The site on this glutathione S-transferase poses a mixed chemical problem. It is built largely from loops and the end of a helix, with an aromatic ring set among charged side chains and exposed backbone. A binder has to cover the nonpolar surface while accommodating the polar groups around it.

Target sequence: MRRALIYHICRQDEWIKARAAGIYNGSSQDINDGFIHFSTAKLIIESAAKHRFGQDNLALIEVNSEDLGDKLKWEISRNNVEFPHLYDALKINLVIRDYNLKLGSDGTHVFPRHWNLG

Starting minibinder: DEEDEEDELFLLLKAIFKSMTEEEKRVVQRMIEEMRDLGVSNYRILLAVVEFYNNVILPARAARR

Predicted starting complex, target first:
């Protein structure tokens, strides 16, 4: 089975607290929904534009989906597209890298070009 | 349908946001954050920002000329 990198966006203040605690429980929306929302490399830029429009002080987090075990479930969303949902907390030692996701002039975000996203 | 309307609204909102001053952007950013914290849907947030632009920002700019 092919390895898949998956991506999550949260507020920097949430991320700082998670790194200090060693575990990330999800954003306020994730907690309300009961799982942590991730997206694929192909879809993360579009997802951010739609769901994080105009928000600054964000972190982009990269995880290998193969490291998350059977609590990661690929579930269909509104567009008949499967998205990875994690029904567990995320252990910080599983995070490959993070990135300070800056807000661009048009209200969308500036992603790291060398991550091959989009 | 609703997805097509959101895409058109989103394109308009990008243009509006790009035209804003830094002070106007800070006000709008706080408005968006507060509505998301209250659980307001994405569509209603974007519509509210466009309405704020038309009813508050544009008139304020016209008054300063």
């Amino acid at each position: 089975m092919r390895r898949a990198l998956i991506y999550h966006i949260c507020r920097q203040d949430e991320w700082i607290k998670a790194r200090a605690a060693g575990i990330y429980n999800g954003s306020s929306q994730d907690i309300n929904d009961g799982f942590i929302h991730f997206s694929t490399a192909k879809l993360i830029i579009e997802s951010a534009a739609k769901h994080r429009f105009g928000q600054d002080n964000l972190a982009l987090i990269e995880v290998n989906s193969e490291d998350l075990g059977d609590k990661l479930k690929w579930e269909i969303s509104r567009n008949n597209v499967e998205f990875p949902h994690l029904y567990d907390a995320l252990k910080i030692n599983l995070v490959i890298r993070d990135y300070n996701l800056k807000l661009g002039s048009d209200g969308t975000h500036v992603f790291p070009r060398h991550w091959n996203l989009g | 349908d609703e997805e097509d309307e959101e895409d058109e609204l989103f394109l308009l909102l990008k243009a509006i946001f790009k035209s804003m001053t830094e002070e106007e952007k800070r006000v709008v950013q706080r408005m968006i954050e507060e509505m998301r914290d209250l659980g307001v849907s994405n569509y209603r947030i974007l519509l509210a920002v466009v309405e704020f632009y038309n009813n508050v920002i544009l008139p304020a700019r016209a008054a300063r000329r």

The structures and binding changes described here are a computational model's predictions, not experimental observations.

At the start, the binder's F10, L13 and F17 (helix 1) and L46 (helix 3) gather around the target's F53. Binder D7 pairs with target K50, while K25, Q29 and R36 on helix 2 hydrogen-bond to the target's backbone. Each trial makes substitutions in the parent sequence, meaning the best design so far, and is compared with it.

## Trial 1: L13D+I32R

For the L13D+I32R variant, we'd expect binding to be far weaker than the parent sequence's. Binder L13 lies against target F53, and I32 on helix 2 grazes target F53, G54 and Q55. The variant cannot be placed reliably on the target. Charges beside the aromatic ring are a plausible cause, though either substitution could be responsible.

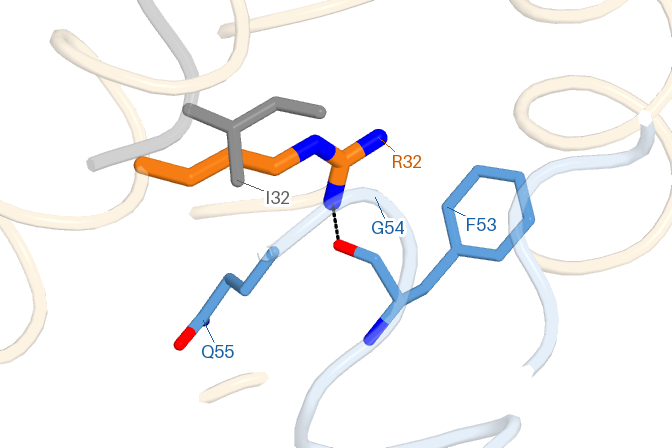
I32R beside target F53, G54 and Q55, with the old side chain gray, the new one orange and target residues blue. Each close-up shows one of several predicted models, with close polar atoms joined by dashes; only those that persist from model to model count as bonds in the text.

## Trial 2: L46F

Following L46F, the target is predicted to be bound far better. Leucine touches target F53, whereas phenylalanine rests against target K50, whose long aliphatic stem suits a flat ring. Binder I32 settles onto F53, and R36 gains contact with target R52 and the K50 backbone. The larger residue seems to improve the surrounding fit, and L46F joins the parent sequence.

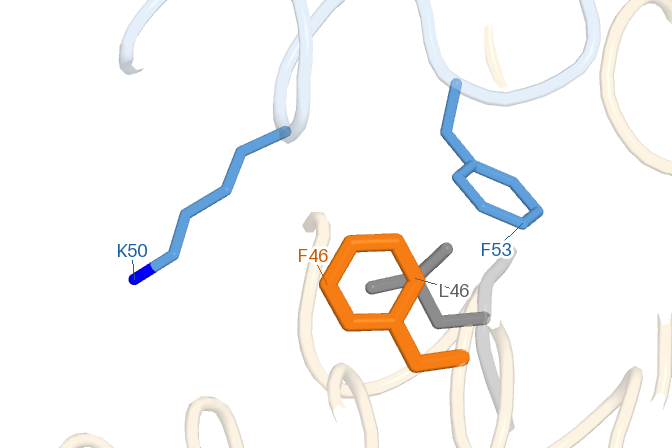
L46F with target K50 and F53.

## Trial 3: K18N+F46L

The binder with K18N+F46L should bind much less avidly than the parent sequence. On helix 1, N18 keeps lysine's contact with target D106 and hydrogen-bonds to target S105. Restoring leucine shifts position 46 from target K50 back to F53, and binder I32 and R36 lose their respective contacts with F53 and the K50 backbone. The reversion probably explains the drop, leaving the effect of K18N unknown.

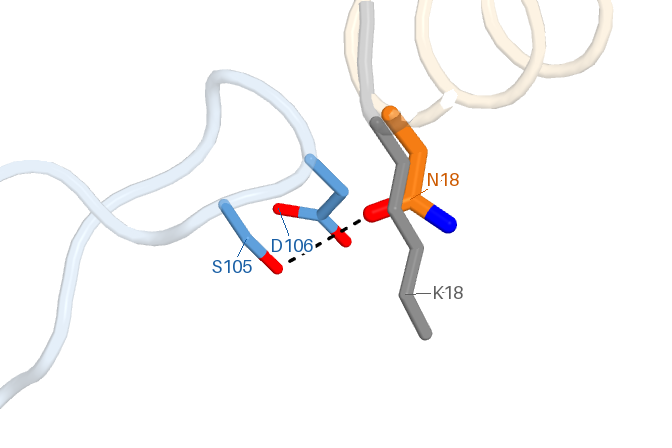
K18N with target S105 and D106.

## Trial 4: K18Y+R36K

In the K18Y+R36K variant, modelled recognition of the target is intact. Tyrosine covers target S105 and D106 as lysine does. Binder R36 hydrogen-bonds to the backbone of target K50, H51 and F53, but K36 keeps only the bond to H51. That loss appears to cost little, unless Y18 compensates. The parent sequence stays.

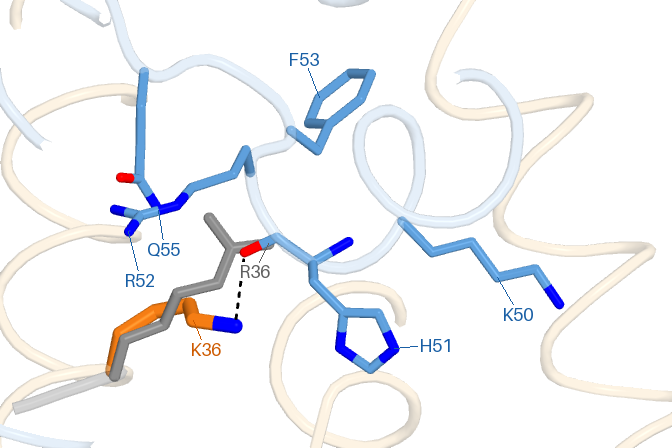
R36K with target K50, H51, R52 and F53.

## Trial 5: K25T+R36F

For K25T+R36F, predicted binding is steady. Binder T25 gives up lysine's hydrogen bond to the backbone of target S105. F36 cannot make arginine's side-chain hydrogen bonds and instead leans on target R52 and Q55. Binder E6 and D37 gain salt bridges to target R78 and R11, respectively, which may offset the losses. Neither substitution is kept.

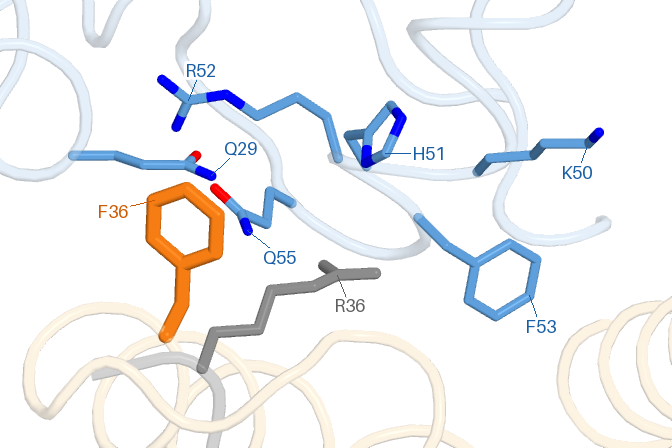
R36F with target H51, R52, F53 and Q55.

## Trial 6: E6D+F10S

E6D+F10S is expected to impair binding severely. On helix 1, the shorter D6 loses glutamate's salt bridge to target K50, and neighboring D7 loses its own. Serine vacates the surface of target A49, K50 and F53 that F10 covers. Both charge pairing and nonpolar contact suffer, so the blame cannot be divided.

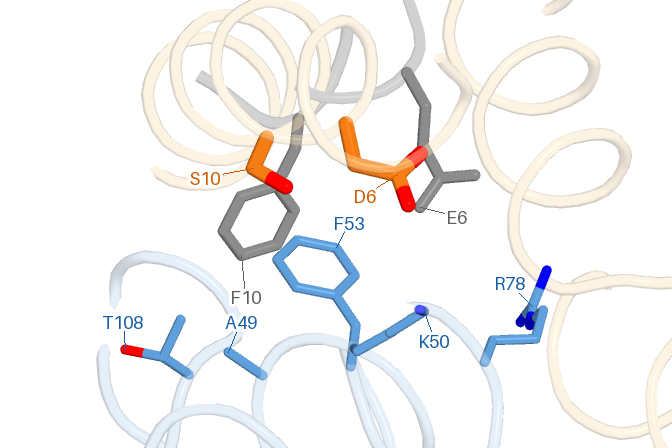
E6D+F10S with target A49, K50 and F53.

## Trial 7: D7E+K14E

For the D7E+K14E variant, we'd expect much weaker binding than the parent sequence's. Binder E7 preserves the salt bridge to target K50. K14, on helix 1, lies against target D106 and T108, and glutamate there keeps the T108 contact but brings a negative charge close to D106. Repulsion is the likeliest explanation, although K14E is not isolated.

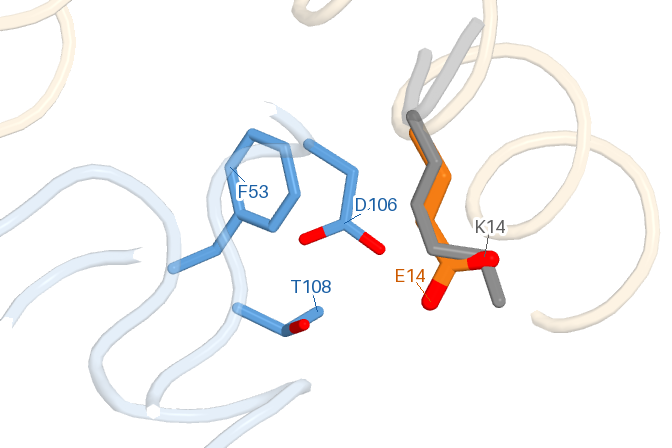
K14E with target F53, D106 and T108.

## Trial 8: F10W+Q29M

Following F10W+Q29M, the model has the target bound far worse. W10 touches target A49, K50 and F53 as phenylalanine does, but binder K14 comes away from target D106 and T108. M29 contacts target G54 without glutamine's hydrogen bond to its backbone. Either the added bulk or the missing bond could matter.

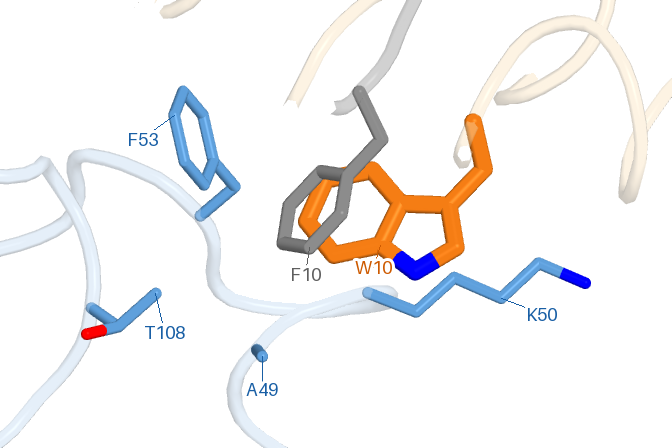
F10W with target A49, K50, F53 and T108.

## Trial 9: E3L+Q29N

The binder with E3L+Q29N should bind far less avidly. At the start of helix 1, L3 forfeits glutamate's salt bridge to target R78 and only brushes target N79. The shorter N29 hydrogen-bonds to target D56 instead of the G54 backbone, and binder E33 now sits near the like-charged D56. Any of these changes may contribute.

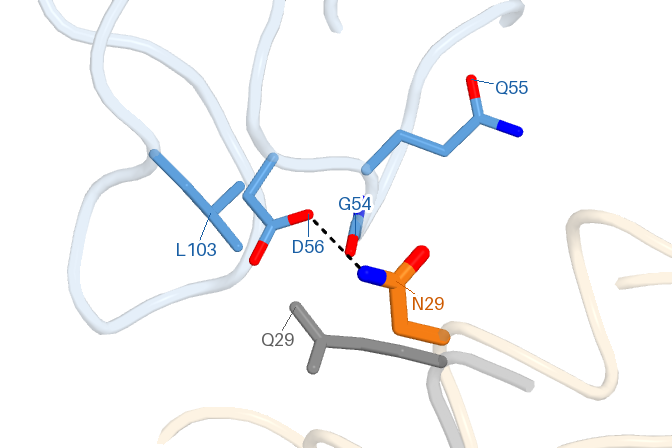
Q29N with target G54, Q55 and D56.

## Trial 10: R36K

In the R36K variant, computed recognition is essentially unchanged. Of arginine's backbone hydrogen bonds, lysine again retains only that to target H51, while binder E6 gains a salt bridge to target R78. With Y18 absent this time, the result suggests that arginine's fuller network is dispensable. R36 remains in the parent sequence.

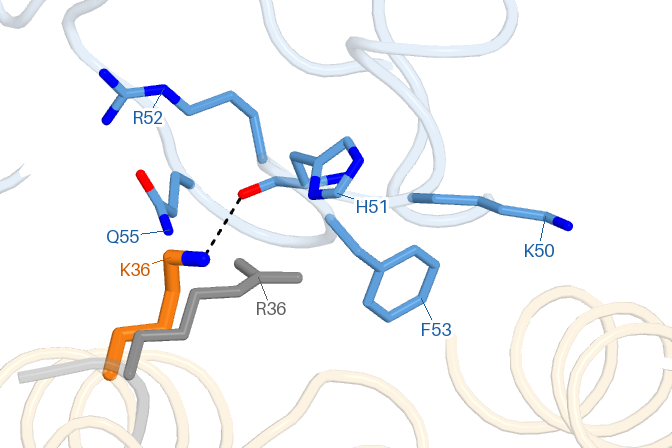
R36K with target K50, H51, R52 and F53.

## Trial 11: F10W

For F10W alone, predicted binding is much lower. Tryptophan keeps contact with target A49 but loses K50 and F53, suggesting that the bigger ring fits poorly where phenylalanine sits. This substitution could account for trial 8 by itself, so that trial says little about Q29M.

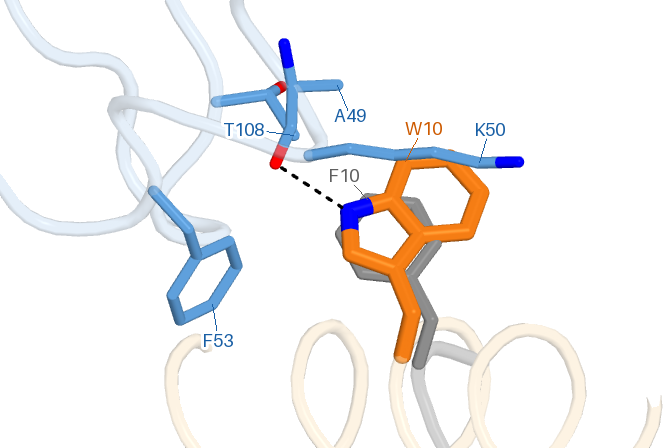
F10W with target A49, K50 and F53.

## Trial 12: F46Y

F46Y is predicted to make no real difference to binding. Phenylalanine's nonpolar contact with target K50 gives way to a hydrogen bond from tyrosine to that residue's backbone. Either ring appears to serve here, and the parent sequence keeps F46.

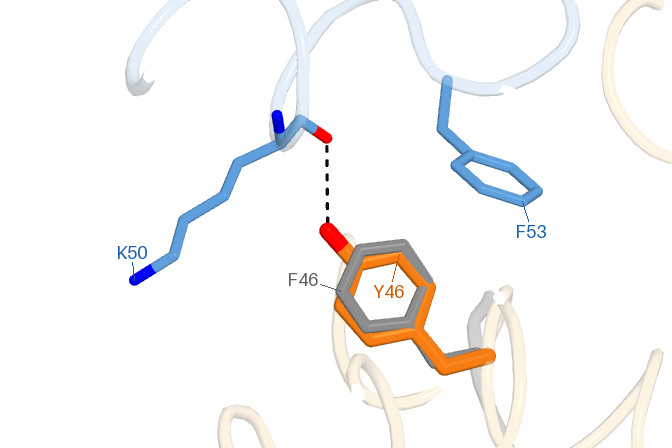
F46Y with target K50 and F53.

## Trial 13: F10Y+F17H

For the F10Y+F17H variant, we'd expect far weaker binding. Binder Y10 holds target A49 and F53 but loses K50. H17 retains phenylalanine's contacts with target F53, D106 and G107 and adds a hydrogen bond to the G107 backbone, while binder Q29 moves from target G54 to D56. Both new rings are more polar, which may suit the F53 surface poorly, but their effects are not separated.

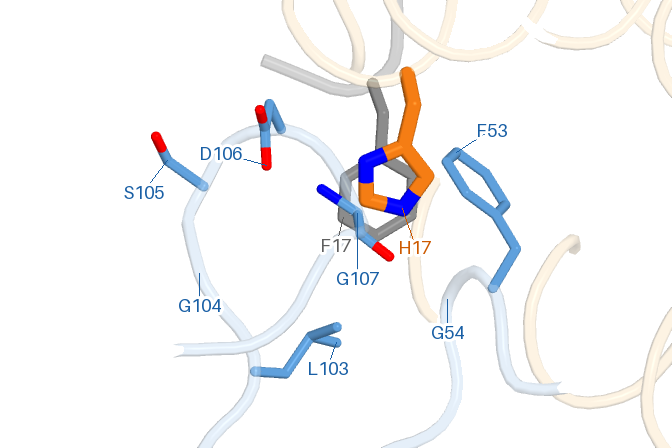
F17H with target F53, D106 and G107.

## Trial 14: F17W+N42D

Following F17W+N42D, the target is predicted to be bound better. W17 keeps phenylalanine's contacts and extends to target G54, where the lack of a side chain plausibly leaves room. On helix 3, N42 only skims target K50 and H51, whereas D42 sits against H51 and hydrogen-bonds to it. Binder K18 and K25 lose their respective contacts with target D106 and S105. Either substitution may supply the gain, and both enter the parent sequence.

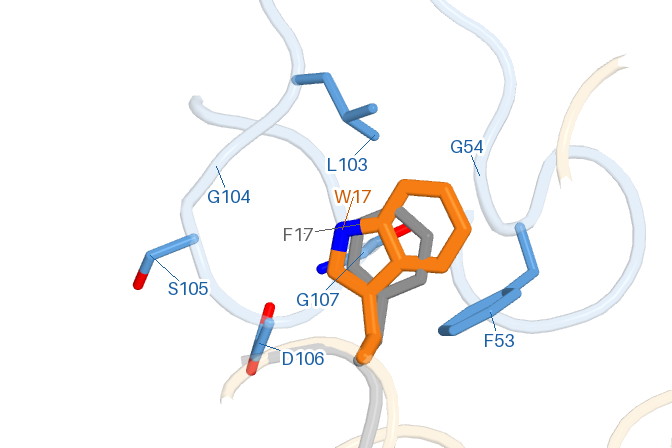
F17W with target F53, G54, D106 and G107.

## Trial 15: D4E+K25R

The binder with D4E+K25R should bind about as avidly as the parent sequence. Position 4, on helix 1, makes no lasting contact with either side chain. R25 restores the hydrogen bond to the backbone of target S105, which K25 now scarcely reaches. As in trial 5, that bond seems to matter little, and the pair is dropped.

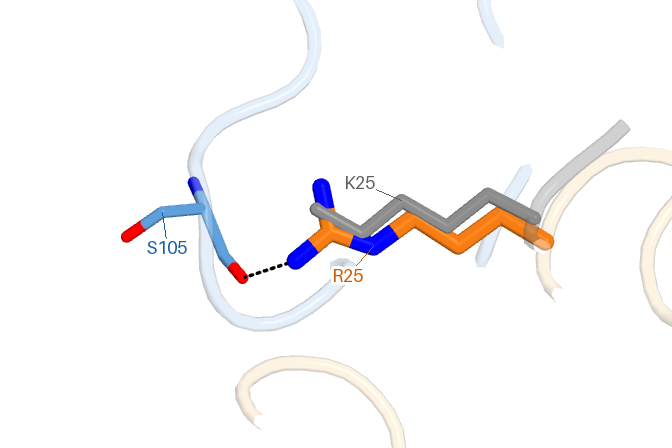
K25R with target S105.

## Trial 16: K14R+E33R

In the K14R+E33R variant, modelled recognition holds level. Binder R14 keeps lysine's contacts with target D106 and T108 and adds a salt bridge to D106. On helix 2, R33 replaces glutamate's salt bridge to target R11 with a like-charge encounter. A gain and a loss may be cancelling, and the parent sequence is unchanged.

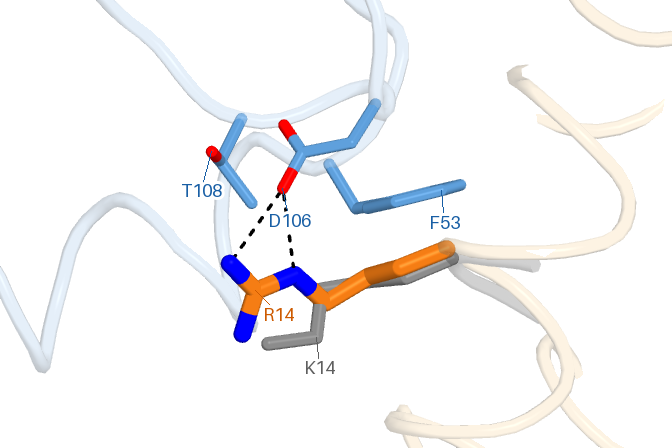
K14R with target F53, D106 and T108.

## Trial 17: D42E

For D42E, predicted binding is lower. Glutamate still touches target H51 but loses the hydrogen bond, and binder F10 loses contact with target K50. Since the charge is the same, aspartate's shorter reach probably gives the better geometry, so D42 stays.

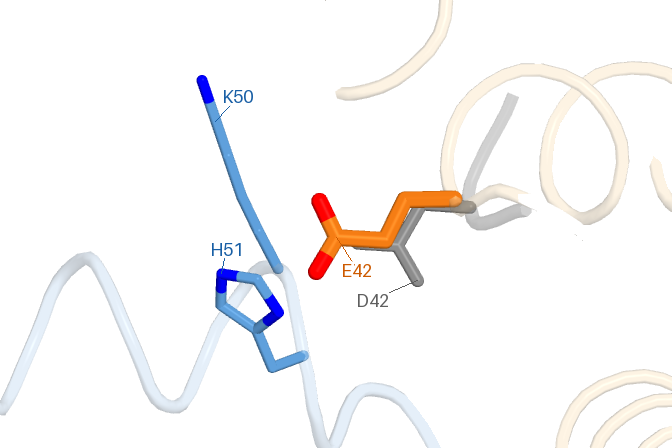
D42E with target K50 and H51.

## Trial 18: L13A+K14R

L13A+K14R is expected to improve binding. Alanine still touches target F53, and R14 now reaches that ring as well as forming a salt bridge with target D106. Binder F10 gains contact with target T108, and F46 with F53. The smaller A13 may let its neighbors close in, or R14 may pay off with E33 intact. Both substitutions are kept.

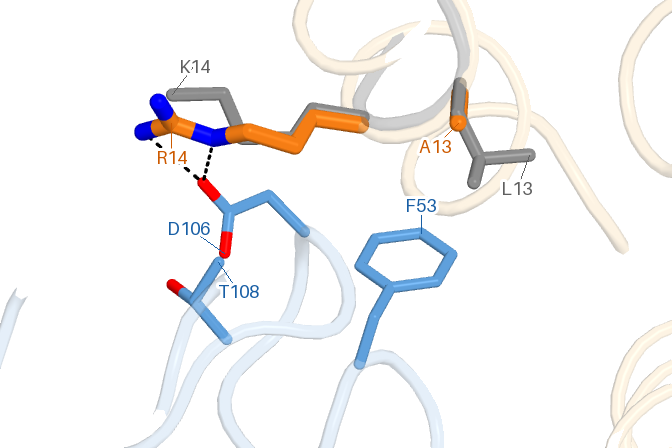
L13A+K14R with target F53, D106 and T108.

## What the predictions favor

The best design carries L13A+K14R+F17W+N42D+L46F. It has a confidently modelled interface and is predicted to bind far better than the starting minibinder.

Final sequence: DEEDEEDELFLLARAIWKSMTEEEKRVVQRMIEEMRDLGVSDYRIFLAVVEFYNNVILPARAARR

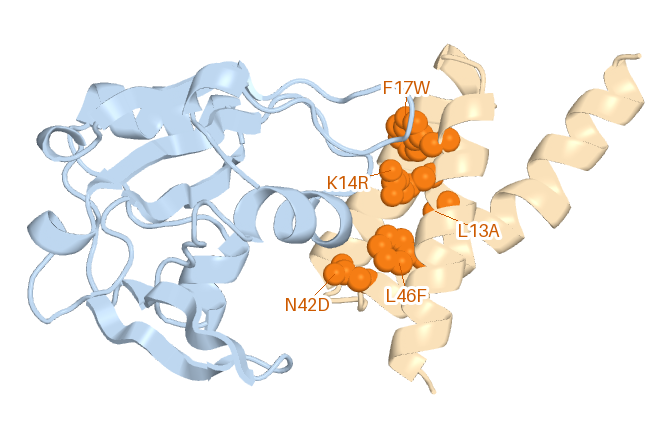
The final complex, with the target pale blue, the binder pale orange and side chains that differ from the start as orange spheres.

The predictions favor a nonpolar collar around target F53, formed by binder positions 10, 13, 17, 32 and 46. Phenylalanine is preferred at 10, and phenylalanine or tyrosine at 46, beside target K50. Alanine at 13 and tryptophan at 17 belong to the best combination, though neither is tested alone.

Around this collar, the favored design places arginine at 14 against target D106, aspartate at 42 against H51, acidic residues at 6 and 7 against K50, and glutamate at 33 against R11. Binder Q29 bonds to the target's G54 backbone and D56. Positions 18, 25 and 36 appear more tolerant.

Single substitutions argue against tryptophan at 10, glutamate at 42 and leucine at 46. Paired substitutions suggest, less firmly, avoiding charges at 13 and 32, an acid at 14, serine or tyrosine at 10, histidine at 17 and asparagine at 29.